A binder for this site has to cover a sheet of strands where greasy side chains lie among polar ones, and it has to repay any polar group it takes out of water. The target is a peptidase C-terminal archaeal/bacterial domain-containing protein from a Campylobacterales bacterium, and the binder is a nanobody with three binding loops, CDR1 to CDR3. Every structure and outcome here is a computed prediction, with no measured affinity behind it.

Target sequence: MRNLKQAGYNYMSTRGTLLKRGHYKTFKVFFYKGNSYAIFGTGDKSVKDLDVQVYDKDWNVVAEDYANSGPIYAVQVSPEQTGVFYVRTSMYDGKGYFFQTIGWK

Starting nanobody: QVQLQESGGGLVQPGGSLRLSCAASGSNLDIGLMGWYRQAPGKQRELVAAIYSFGSTYYADSVKGRFTISRDNAKNTVYLQMNSLKPEDTAVYYCTAFNFGGNRWYWGQGTQVTVSS

The predicted pose of the binder on its target:
Amino acid sequence: MRNLKQAGYNYMSTRGTLLKRGHYKTFKVFFYKGNSYAIFGTGDKSVKDLDVQVYDKDWNVVAEDYANSGPIYAVQVSPEQTGVFYVRTSMYDGKGYFFQTIGWK
Amino acid sequence: QVQLQESGGGLVQPGGSLRLSCAASGSNLDIGLMGWYRQAPGKQRELVAAIYSFGSTYYADSVKGRFTISRDNAKNTVYLQMNSLKPEDTAVYYCTAFNFGGNRWYWGQGTQVTVSS
Repeated sequence: MRNLKQAGYNYMSTRGTLLKRGHYKTFKVFFYKGNSYAIFGTGDKSVKDLDVQVYDKDWNVVAEDYANSGPIYAVQVSPEQTGVFYVRTSMYDGKGYFFQTIGWK
Repeated sequence: QVQLQESGGGLVQPGGSLRLSCAASGSNLDIGLMGWYRQAPGKQRELVAAIYSFGSTYYADSVKGRFTISRDNAKNTVYLQMNSLKPEDTAVYYCTAFNFGGNRWYWGQGTQVTVSS
């Protein structure tokens, strides 16, 4: 996460929780129009497949990562409006702890 | 549009080493994550290693201590150094990359690695 500044990102957050197969966790975040947000996820050794969706305040999908089958995900959001967004991480296969890091530039 | 080109696969004896390379080319490149999956016959594709543009890495437990992933951001190229190879490492290795310049994953064609005595 300290390496985010070396790649040109300002650090925003690191969050995580334990998930079981078939469950999800939604994190509420506040994004500013004009910024580009990078959202990265990584599961621990017991995680096999994580998926991510990002929703705007009206619960429209604005970005998602279903194409990568594995314990990692990545997605970028350039918000059309400043406001609340929701980042949903789903445990499609496996179980365990995951970490989500958000940076912006 | 982004293309990934793998190289470096081949046949090697157990205990040997190989270095895989994967170069990304195209327009609007902003590669946030690069990595390697592998698929052995009759098995599901599995993530072997990944490296973020900011240098953080992931390794499958089965390869920790033997494989090293690195990237050259200027060349948009990822490398997988595979040491102490075992027959169970035999698979087609696929490069993958996530390009923020379209929010899309890209995949290479795959390169065969065969570890056999």

Numbering is sequential along each chain and follows no antibody scheme. Mutations are always in the nanobody, and each variant is built on and compared with the incumbent, the best design so far.

## An amide at 54

What happens on changing phenylalanine 54 to glutamine? This CDR2 residue packs against target Asn3, Leu4 and Phe40, and its backbone hydrogen-bonds to Asn3.

Result: The variant ranks worse and has no reliable pose. A flexible, polar amide is probably a poor substitute for a ring beside leucine and phenylalanine.

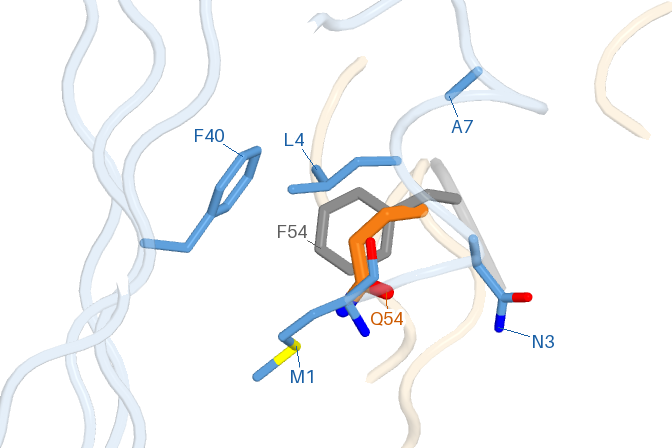
Phenylalanine 54 to glutamine, laid onto the earlier pose near target Asn3, Leu4 and Phe40, with the old side chain gray, the new one orange and target residues blue. Only one of the repeated predictions is pictured each time, with dashes for its possible hydrogen bonds; the discussion ignores those that don't recur across predictions.

## Larger side chains in CDR2

How does tyrosine 52 to tryptophan fare alongside glycine 55 to glutamine? Tyr52 rests on target Phe40 and hydrogen-bonds to Thr42 and the Gly41 backbone, while Gly55 grazes target Asn3.

Result: The pair ranks about level, so the incumbent stays. Trp52 keeps the Phe40 contact without either hydrogen bond, and Gln55 finds no lasting partner. Those bonds may be dispensable, although the two mutations could offset each other.

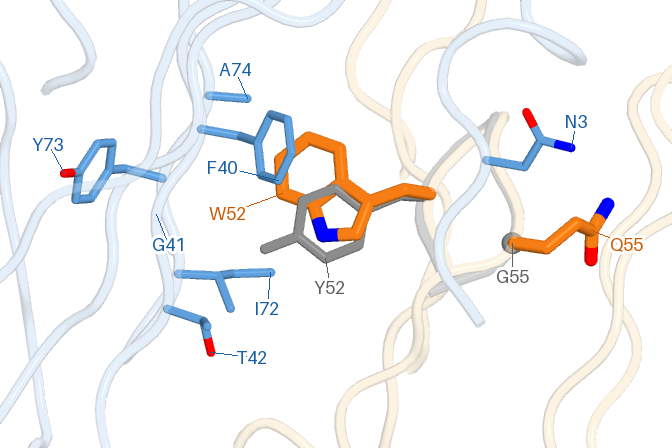
Tyrosine 52 to tryptophan and glycine 55 to glutamine, near target Asn3, Phe40, Gly41 and Thr42.

## A charge at 100

What about phenylalanine 100 to arginine, in CDR3? The ring lies against target Tyr9, Ala38, Phe40 and Gln76.

Result: This underperforms badly in silico, with no trustworthy pose. Arginine likely cannot reproduce the ring's packing, and none of these neighbours offers an opposite charge.

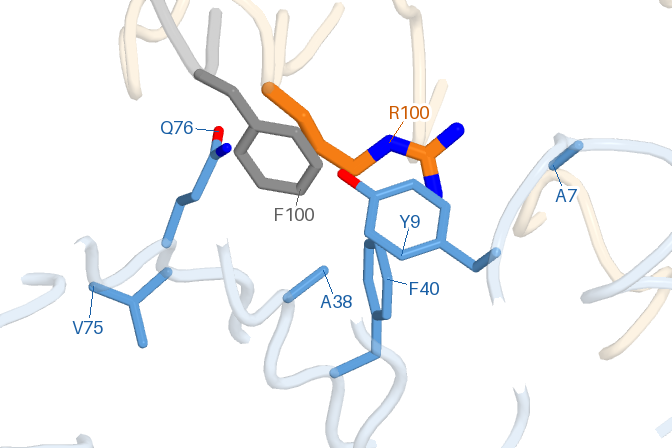
Phenylalanine 100 to arginine, near target Tyr9, Ala38, Phe40 and Gln76.

## Neutralizing 30

What follows from aspartate 30 to glutamine? This CDR1 residue forms a salt bridge with target Lys105.

Result: Binding is predicted to be weaker, and the pose is uncertain. Glutamine can hydrogen-bond but carries no charge, so the lost ion pair is the likely cost.

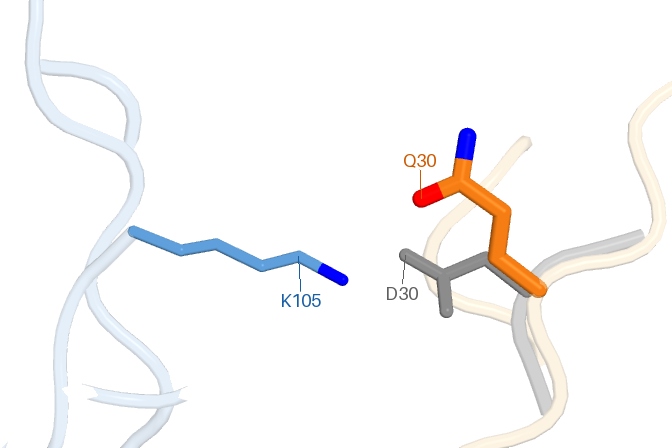
Aspartate 30 to glutamine, laid onto the earlier pose beside target Lys105.

## A shorter branch at 33

How does the interface respond to leucine 33 to valine? The CDR1 leucine packs against target Ile72.

Result: The variant ranks better and becomes the incumbent. Val33 touches target Phe40 instead. One carbon shorter and branched nearer the backbone, it may sit more comfortably against the sheet.

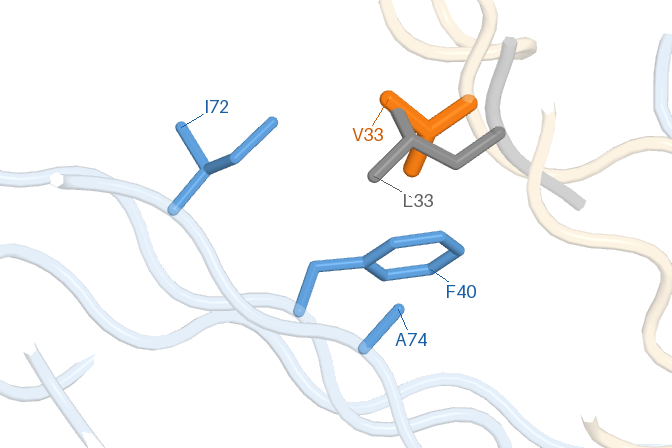
Leucine 33 to valine, near target Phe40, Ile72 and Ala74.

## A methyl on, a hydroxyl off

What comes of pairing glycine 32 to alanine with tyrosine 52 to phenylalanine? Gly32 only brushes target Phe40. Tyr52 packs against it and hydrogen-bonds to target Gly41 and Thr42.

Result: The pair outperforms the incumbent in silico, and both mutations are kept. Ala32 and Phe52 each pack against Phe40, while the hydrogen bonds vanish and nanobody Tyr58 leaves target Thr42. Nonpolar cover for Phe40 seems to outweigh those losses, but neither mutation can be credited alone.

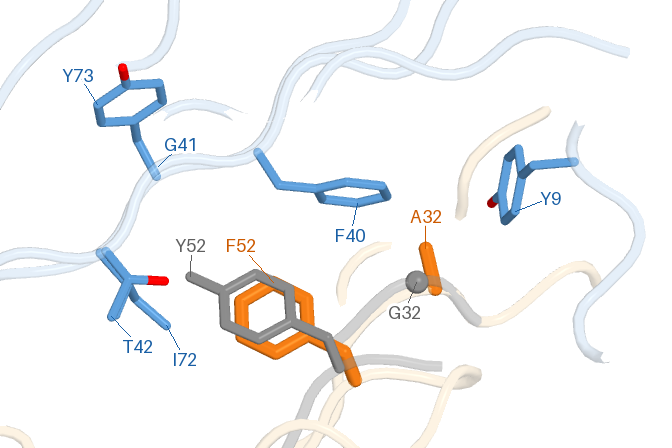
Glycine 32 to alanine and tyrosine 52 to phenylalanine, near target Phe40, Gly41 and Thr42.

## A wider ring at 98

What does phenylalanine 98 to tryptophan do? This CDR3 ring sits on target Ala74 and Val75.

Result: The variant ranks far worse. Trp98 adds target Phe40 and Gln76 to those contacts, and nanobody Ala32 gains target Tyr9. Meanwhile, nanobody Tyr37 trades its hydrogen bond to the target's Ser69 backbone for packing on Pro71 and Ile72, which nanobody Tyr58 abandons. That rearrangement may cost more than the ring gains in this design.

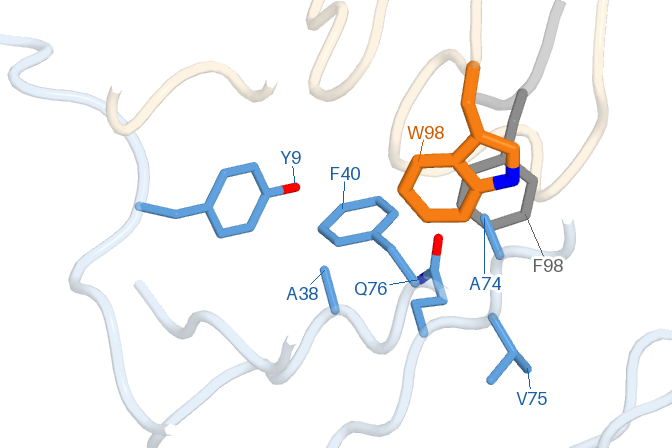
Phenylalanine 98 to tryptophan, near target Phe40, Ala74, Val75 and Gln76.

## Arginine in a new setting

Does phenylalanine 100 to arginine behave differently now that positions 32, 33 and 52 have changed? Here Phe100 touches the target's Tyr9, Ser36, Tyr37, Ala38, Gln76 and Lys105.

Result: It again ranks far worse and yields no dependable pose. Besides removing the ring, it would put a positive charge near Lys105, which is probably unfavorable.

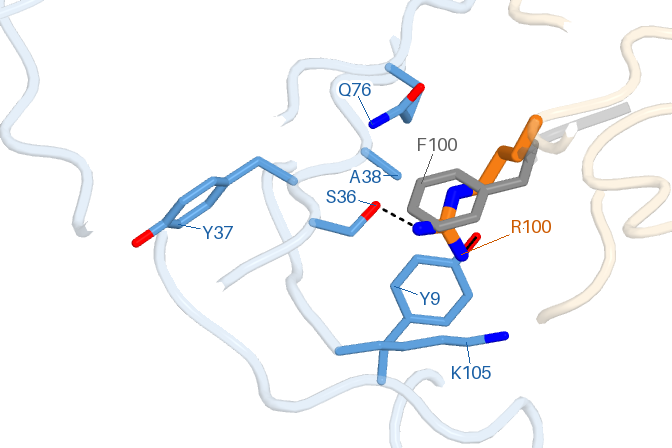
Phenylalanine 100 to arginine, near target Tyr9, Ser36, Ala38, Gln76 and Lys105.

## An amide at 100

And phenylalanine 100 to asparagine? This puts a small, neutral group where the ring spans target Tyr9, Ser36 to Ala38, Gln76 and Lys105.

Result: The variant is predicted to bind more weakly. Asn100 hydrogen-bonds to Tyr9 and packs only against Gln76. Nanobody Asp30 also bonds to Tyr9, while nanobody Tyr58 loses target Ile72. The new bonds apparently cannot repay the lost packing.

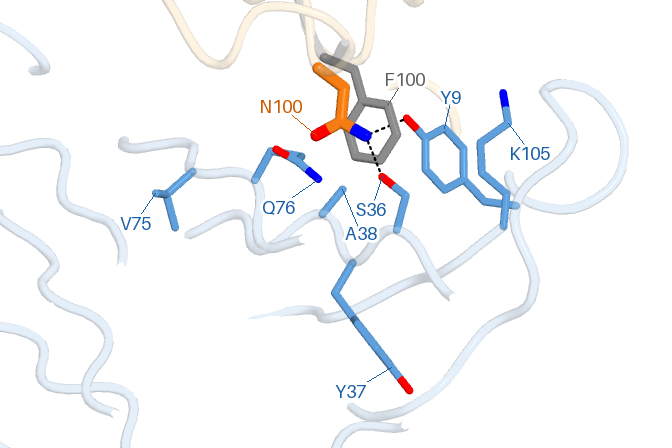
Phenylalanine 100 to asparagine, near target Tyr9, Ala38, Gln76 and Lys105.

## A charge at 58

What is the effect of tyrosine 58 to arginine? This CDR2 ring lies on target Pro71 and Ile72.

Result: It underperforms in silico. Arg58 keeps Pro71 and hydrogen-bonds to the backbone of target Gly43 and Asp44, but gives up Ile72. Such bonds compete with water and may be worth less than the ring's nonpolar contact.

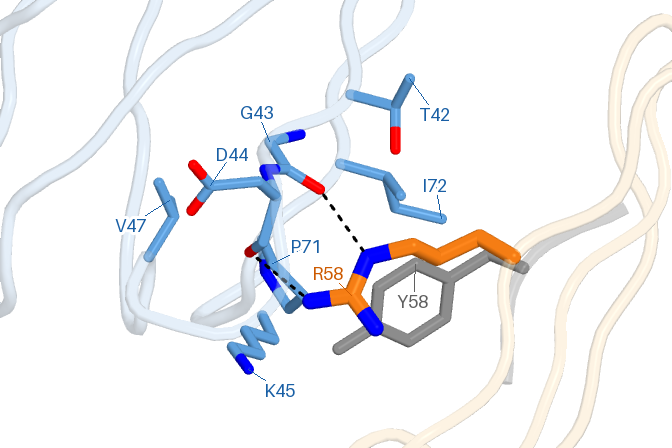
Tyrosine 58 to arginine, near target Gly43, Asp44, Pro71 and Ile72.

## Moving a ring along CDR3

How does phenylalanine 100 to threonine work with asparagine 103 to tyrosine? Phe100 covers the patch around target Tyr9, Ala38 and Gln76, and Asn103 packs against Gln76 and hydrogen-bonds to its backbone.

Result: The variant ranks far worse, with no well-defined pose. Losing the ring at 100 could be explanation enough, so this says little about Tyr103 itself.

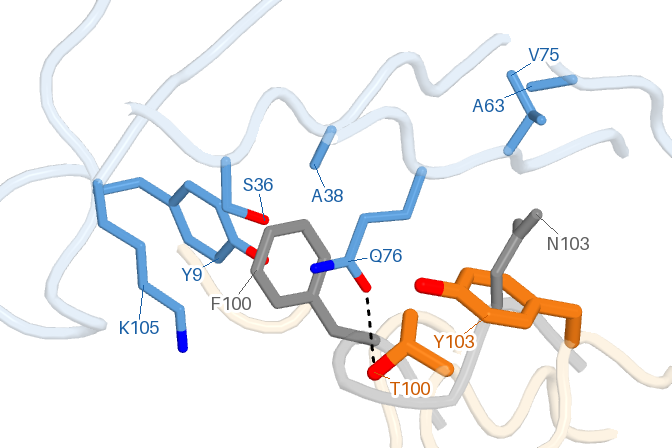
Phenylalanine 100 to threonine and asparagine 103 to tyrosine, near target Tyr9, Ala38, Val75 and Gln76.

## A side chain at 101

What happens with glycine 101 to histidine? The CDR3 glycine makes only glancing contact with target Gln76.

Result: The variant ranks better and takes over as incumbent. His101 has no consistent target contact, so contacts do not explain the gain. Replacing a flexible glycine may restrict the loop's shape, but that is conjecture.

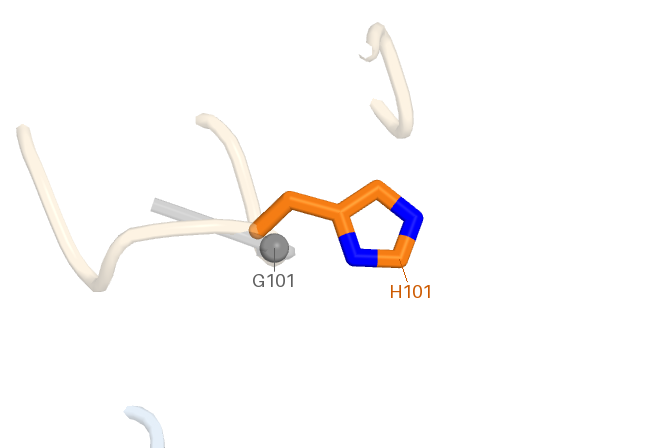
Glycine 101 to histidine, with no target residue close enough to be drawn.

## A smaller ring at 105

What about tryptophan 105 to phenylalanine? This CDR3 residue packs against target Asp65 and Ala74 and hydrogen-bonds to Asp65.

Result: Predicted binding is much weaker, and no convincing pose emerges. Phenylalanine lacks both the indole's breadth and its NH donor, and either loss could matter.

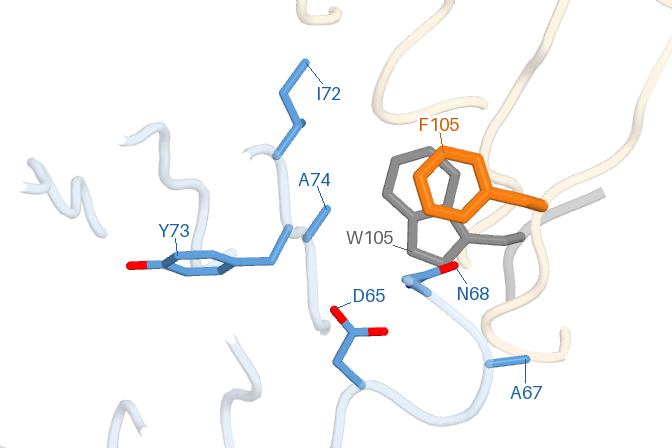
Tryptophan 105 to phenylalanine, near target Asp65, Asn68 and Ala74.

## Redistributing bulk

What results from alanine 32 to tyrosine together with phenylalanine 54 to glycine? Both old residues touch target Phe40, and Phe54 also reaches target Arg2 and Leu4.

Result: The pair underperforms heavily in silico and cannot be placed with confidence. Stripping the ring from 54 probably hurts, as glutamine there suggested. Tyr32 might also crowd Phe40, but the effects cannot be separated.

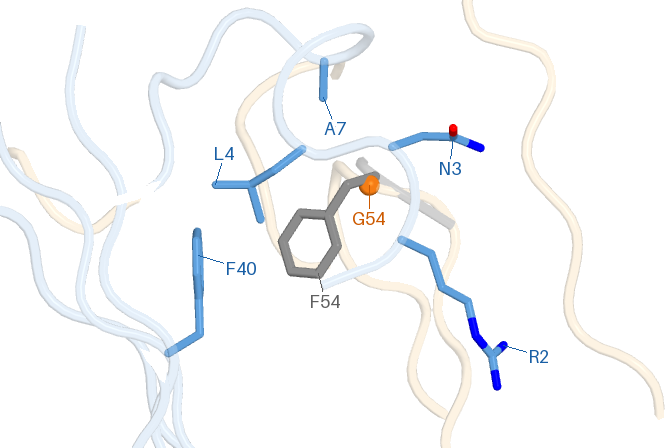
Phenylalanine 54 to glycine, from the double variant laid onto the earlier pose, near target Arg2, Leu4 and Phe40.

## Position 98 with His101

How does phenylalanine 98 to tryptophan fare with His101 present? Phe98 still rests on target Ala74 and Val75.

Result: This time it ranks better and becomes the incumbent. Trp98 again reaches target Phe40, Ala74, Val75 and Gln76, but now also hydrogen-bonds to the Ala74 backbone. Nanobody Tyr37 and Tyr58 keep their contacts, and nanobody Phe54 gains packing on target Asn3. His101 is the only sequence difference from the earlier attempt, so it may help the loop seat the indole.

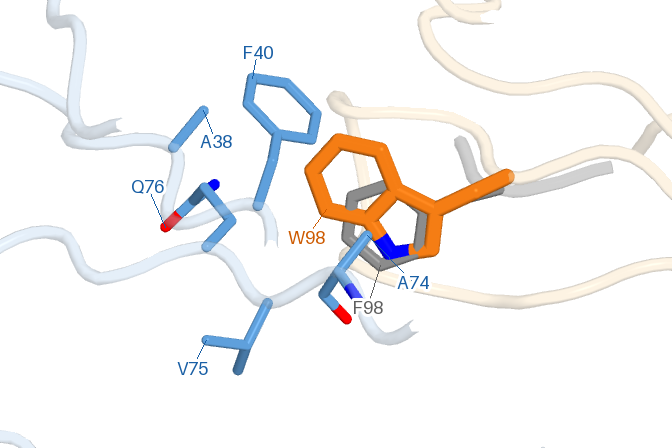
Phenylalanine 98 to tryptophan, near target Ala38, Phe40, Ala74, Val75 and Gln76.

## An aliphatic group at 100

What does phenylalanine 100 to isoleucine change? The ring currently contacts target Tyr9, Ser36, Ala38, Gln76 and Lys105.

Result: The variant ranks far worse. Ile100 retains only Tyr9 and Gln76. Being hydrophobic is evidently insufficient, and the patch seems to need a flat ring's reach.

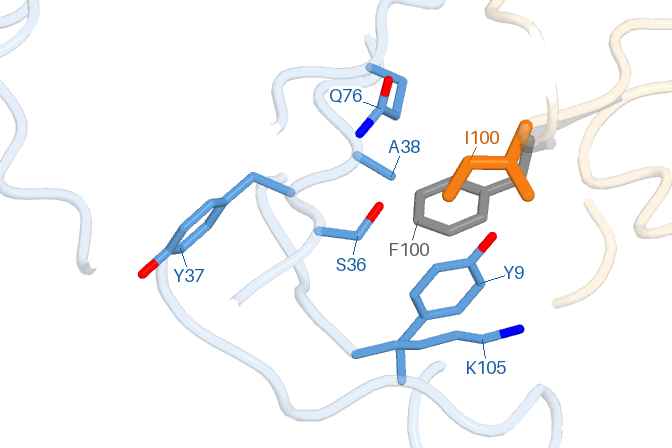
Phenylalanine 100 to isoleucine, near target Tyr9, Ser36, Ala38, Gln76 and Lys105.

## A hydroxyl at 103

What follows from asparagine 103 to serine? Asn103 packs against target Val75 and Gln76 and hydrogen-bonds to the Gln76 backbone.

Result: The variant is predicted to bind far more weakly. Ser103 still touches and hydrogen-bonds to Gln76, but loses the backbone bond and Val75. Nanobody Tyr37 also loses its bond to target Ser69, and nanobody Tyr58 leaves target Ile72. Asparagine's longer reach may help hold the whole interface in register.

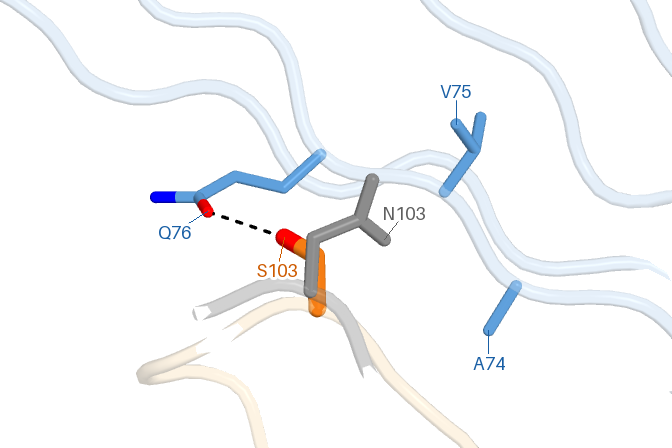
Asparagine 103 to serine, near target Ala74, Val75 and Gln76.

## A ring at 53

How does serine 53 to tyrosine turn out? This CDR2 serine just skims target Ala7 and Tyr9.

Result: It ranks worse, so the incumbent stands. Tyr53 packs against target Gln6, Tyr9 and Phe40 and hydrogen-bonds to the Gly8 and Tyr9 backbone. Nanobody Asp30 and Ala32 gain contacts with Tyr9, and Phe52 with target Ile72. However, nanobody Phe54 comes off target Leu4, a displacement that may outweigh these additions.

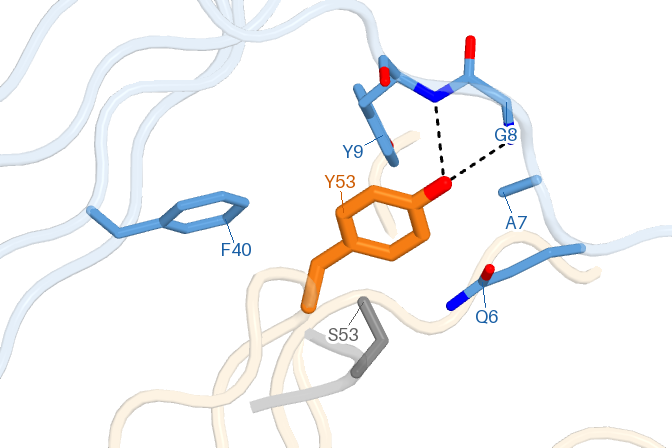
Serine 53 to tyrosine, near target Gln6, Gly8, Tyr9 and Phe40.

## What this target wants

The best design carries glycine 32 to alanine, leucine 33 to valine, tyrosine 52 to phenylalanine, phenylalanine 98 to tryptophan and glycine 101 to histidine. It ranks far better than the start, and its interface is modelled with confidence.

Final nanobody: QVQLQESGGGLVQPGGSLRLSCAASGSNLDIAVMGWYRQAPGKQRELVAAIFSFGSTYYADSVKGRFTISRDNAKNTVYLQMNSLKPEDTAVYYCTAWNFHGNRWYWGQGTQVTVSS

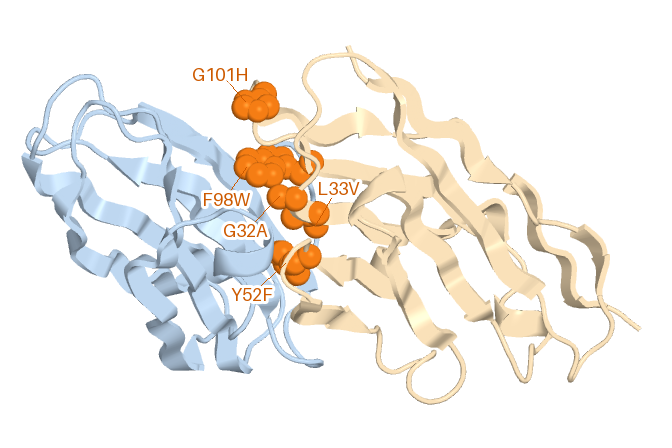
The whole final complex, with the target pale blue, the nanobody pale orange and side chains that differ from the start as orange spheres.

The predictions favor nonpolar cover for target Phe40, supplied by small side chains at nanobody positions 32 and 33 and rings at 52, 54 and 98. Tryptophan at 98 is favored only with His101 in place. Further rings belong at 100, where phenylalanine beats every replacement tried, and at 58, over target Pro71 and Ile72.

Around this packing, the predictions favor keeping specific polar pairs: nanobody Asp30 with target Lys105, nanobody Asn103 with the target's Gln76 backbone, and nanobody Trp105 with target Asp65. In the framework, Tyr37 hydrogen-bonds to target Asn68 and Ser69, Leu47 packs against target Pro71 and Ile72, and Asp61 touches target Lys45, though none of the three was varied.

The changes to avoid, by these predictions, are removing the rings at 54, 58 or 100, neutralizing 30, shrinking 103 or 105, and placing tyrosine at 53. New contacts are a poor guide when they displace existing ones.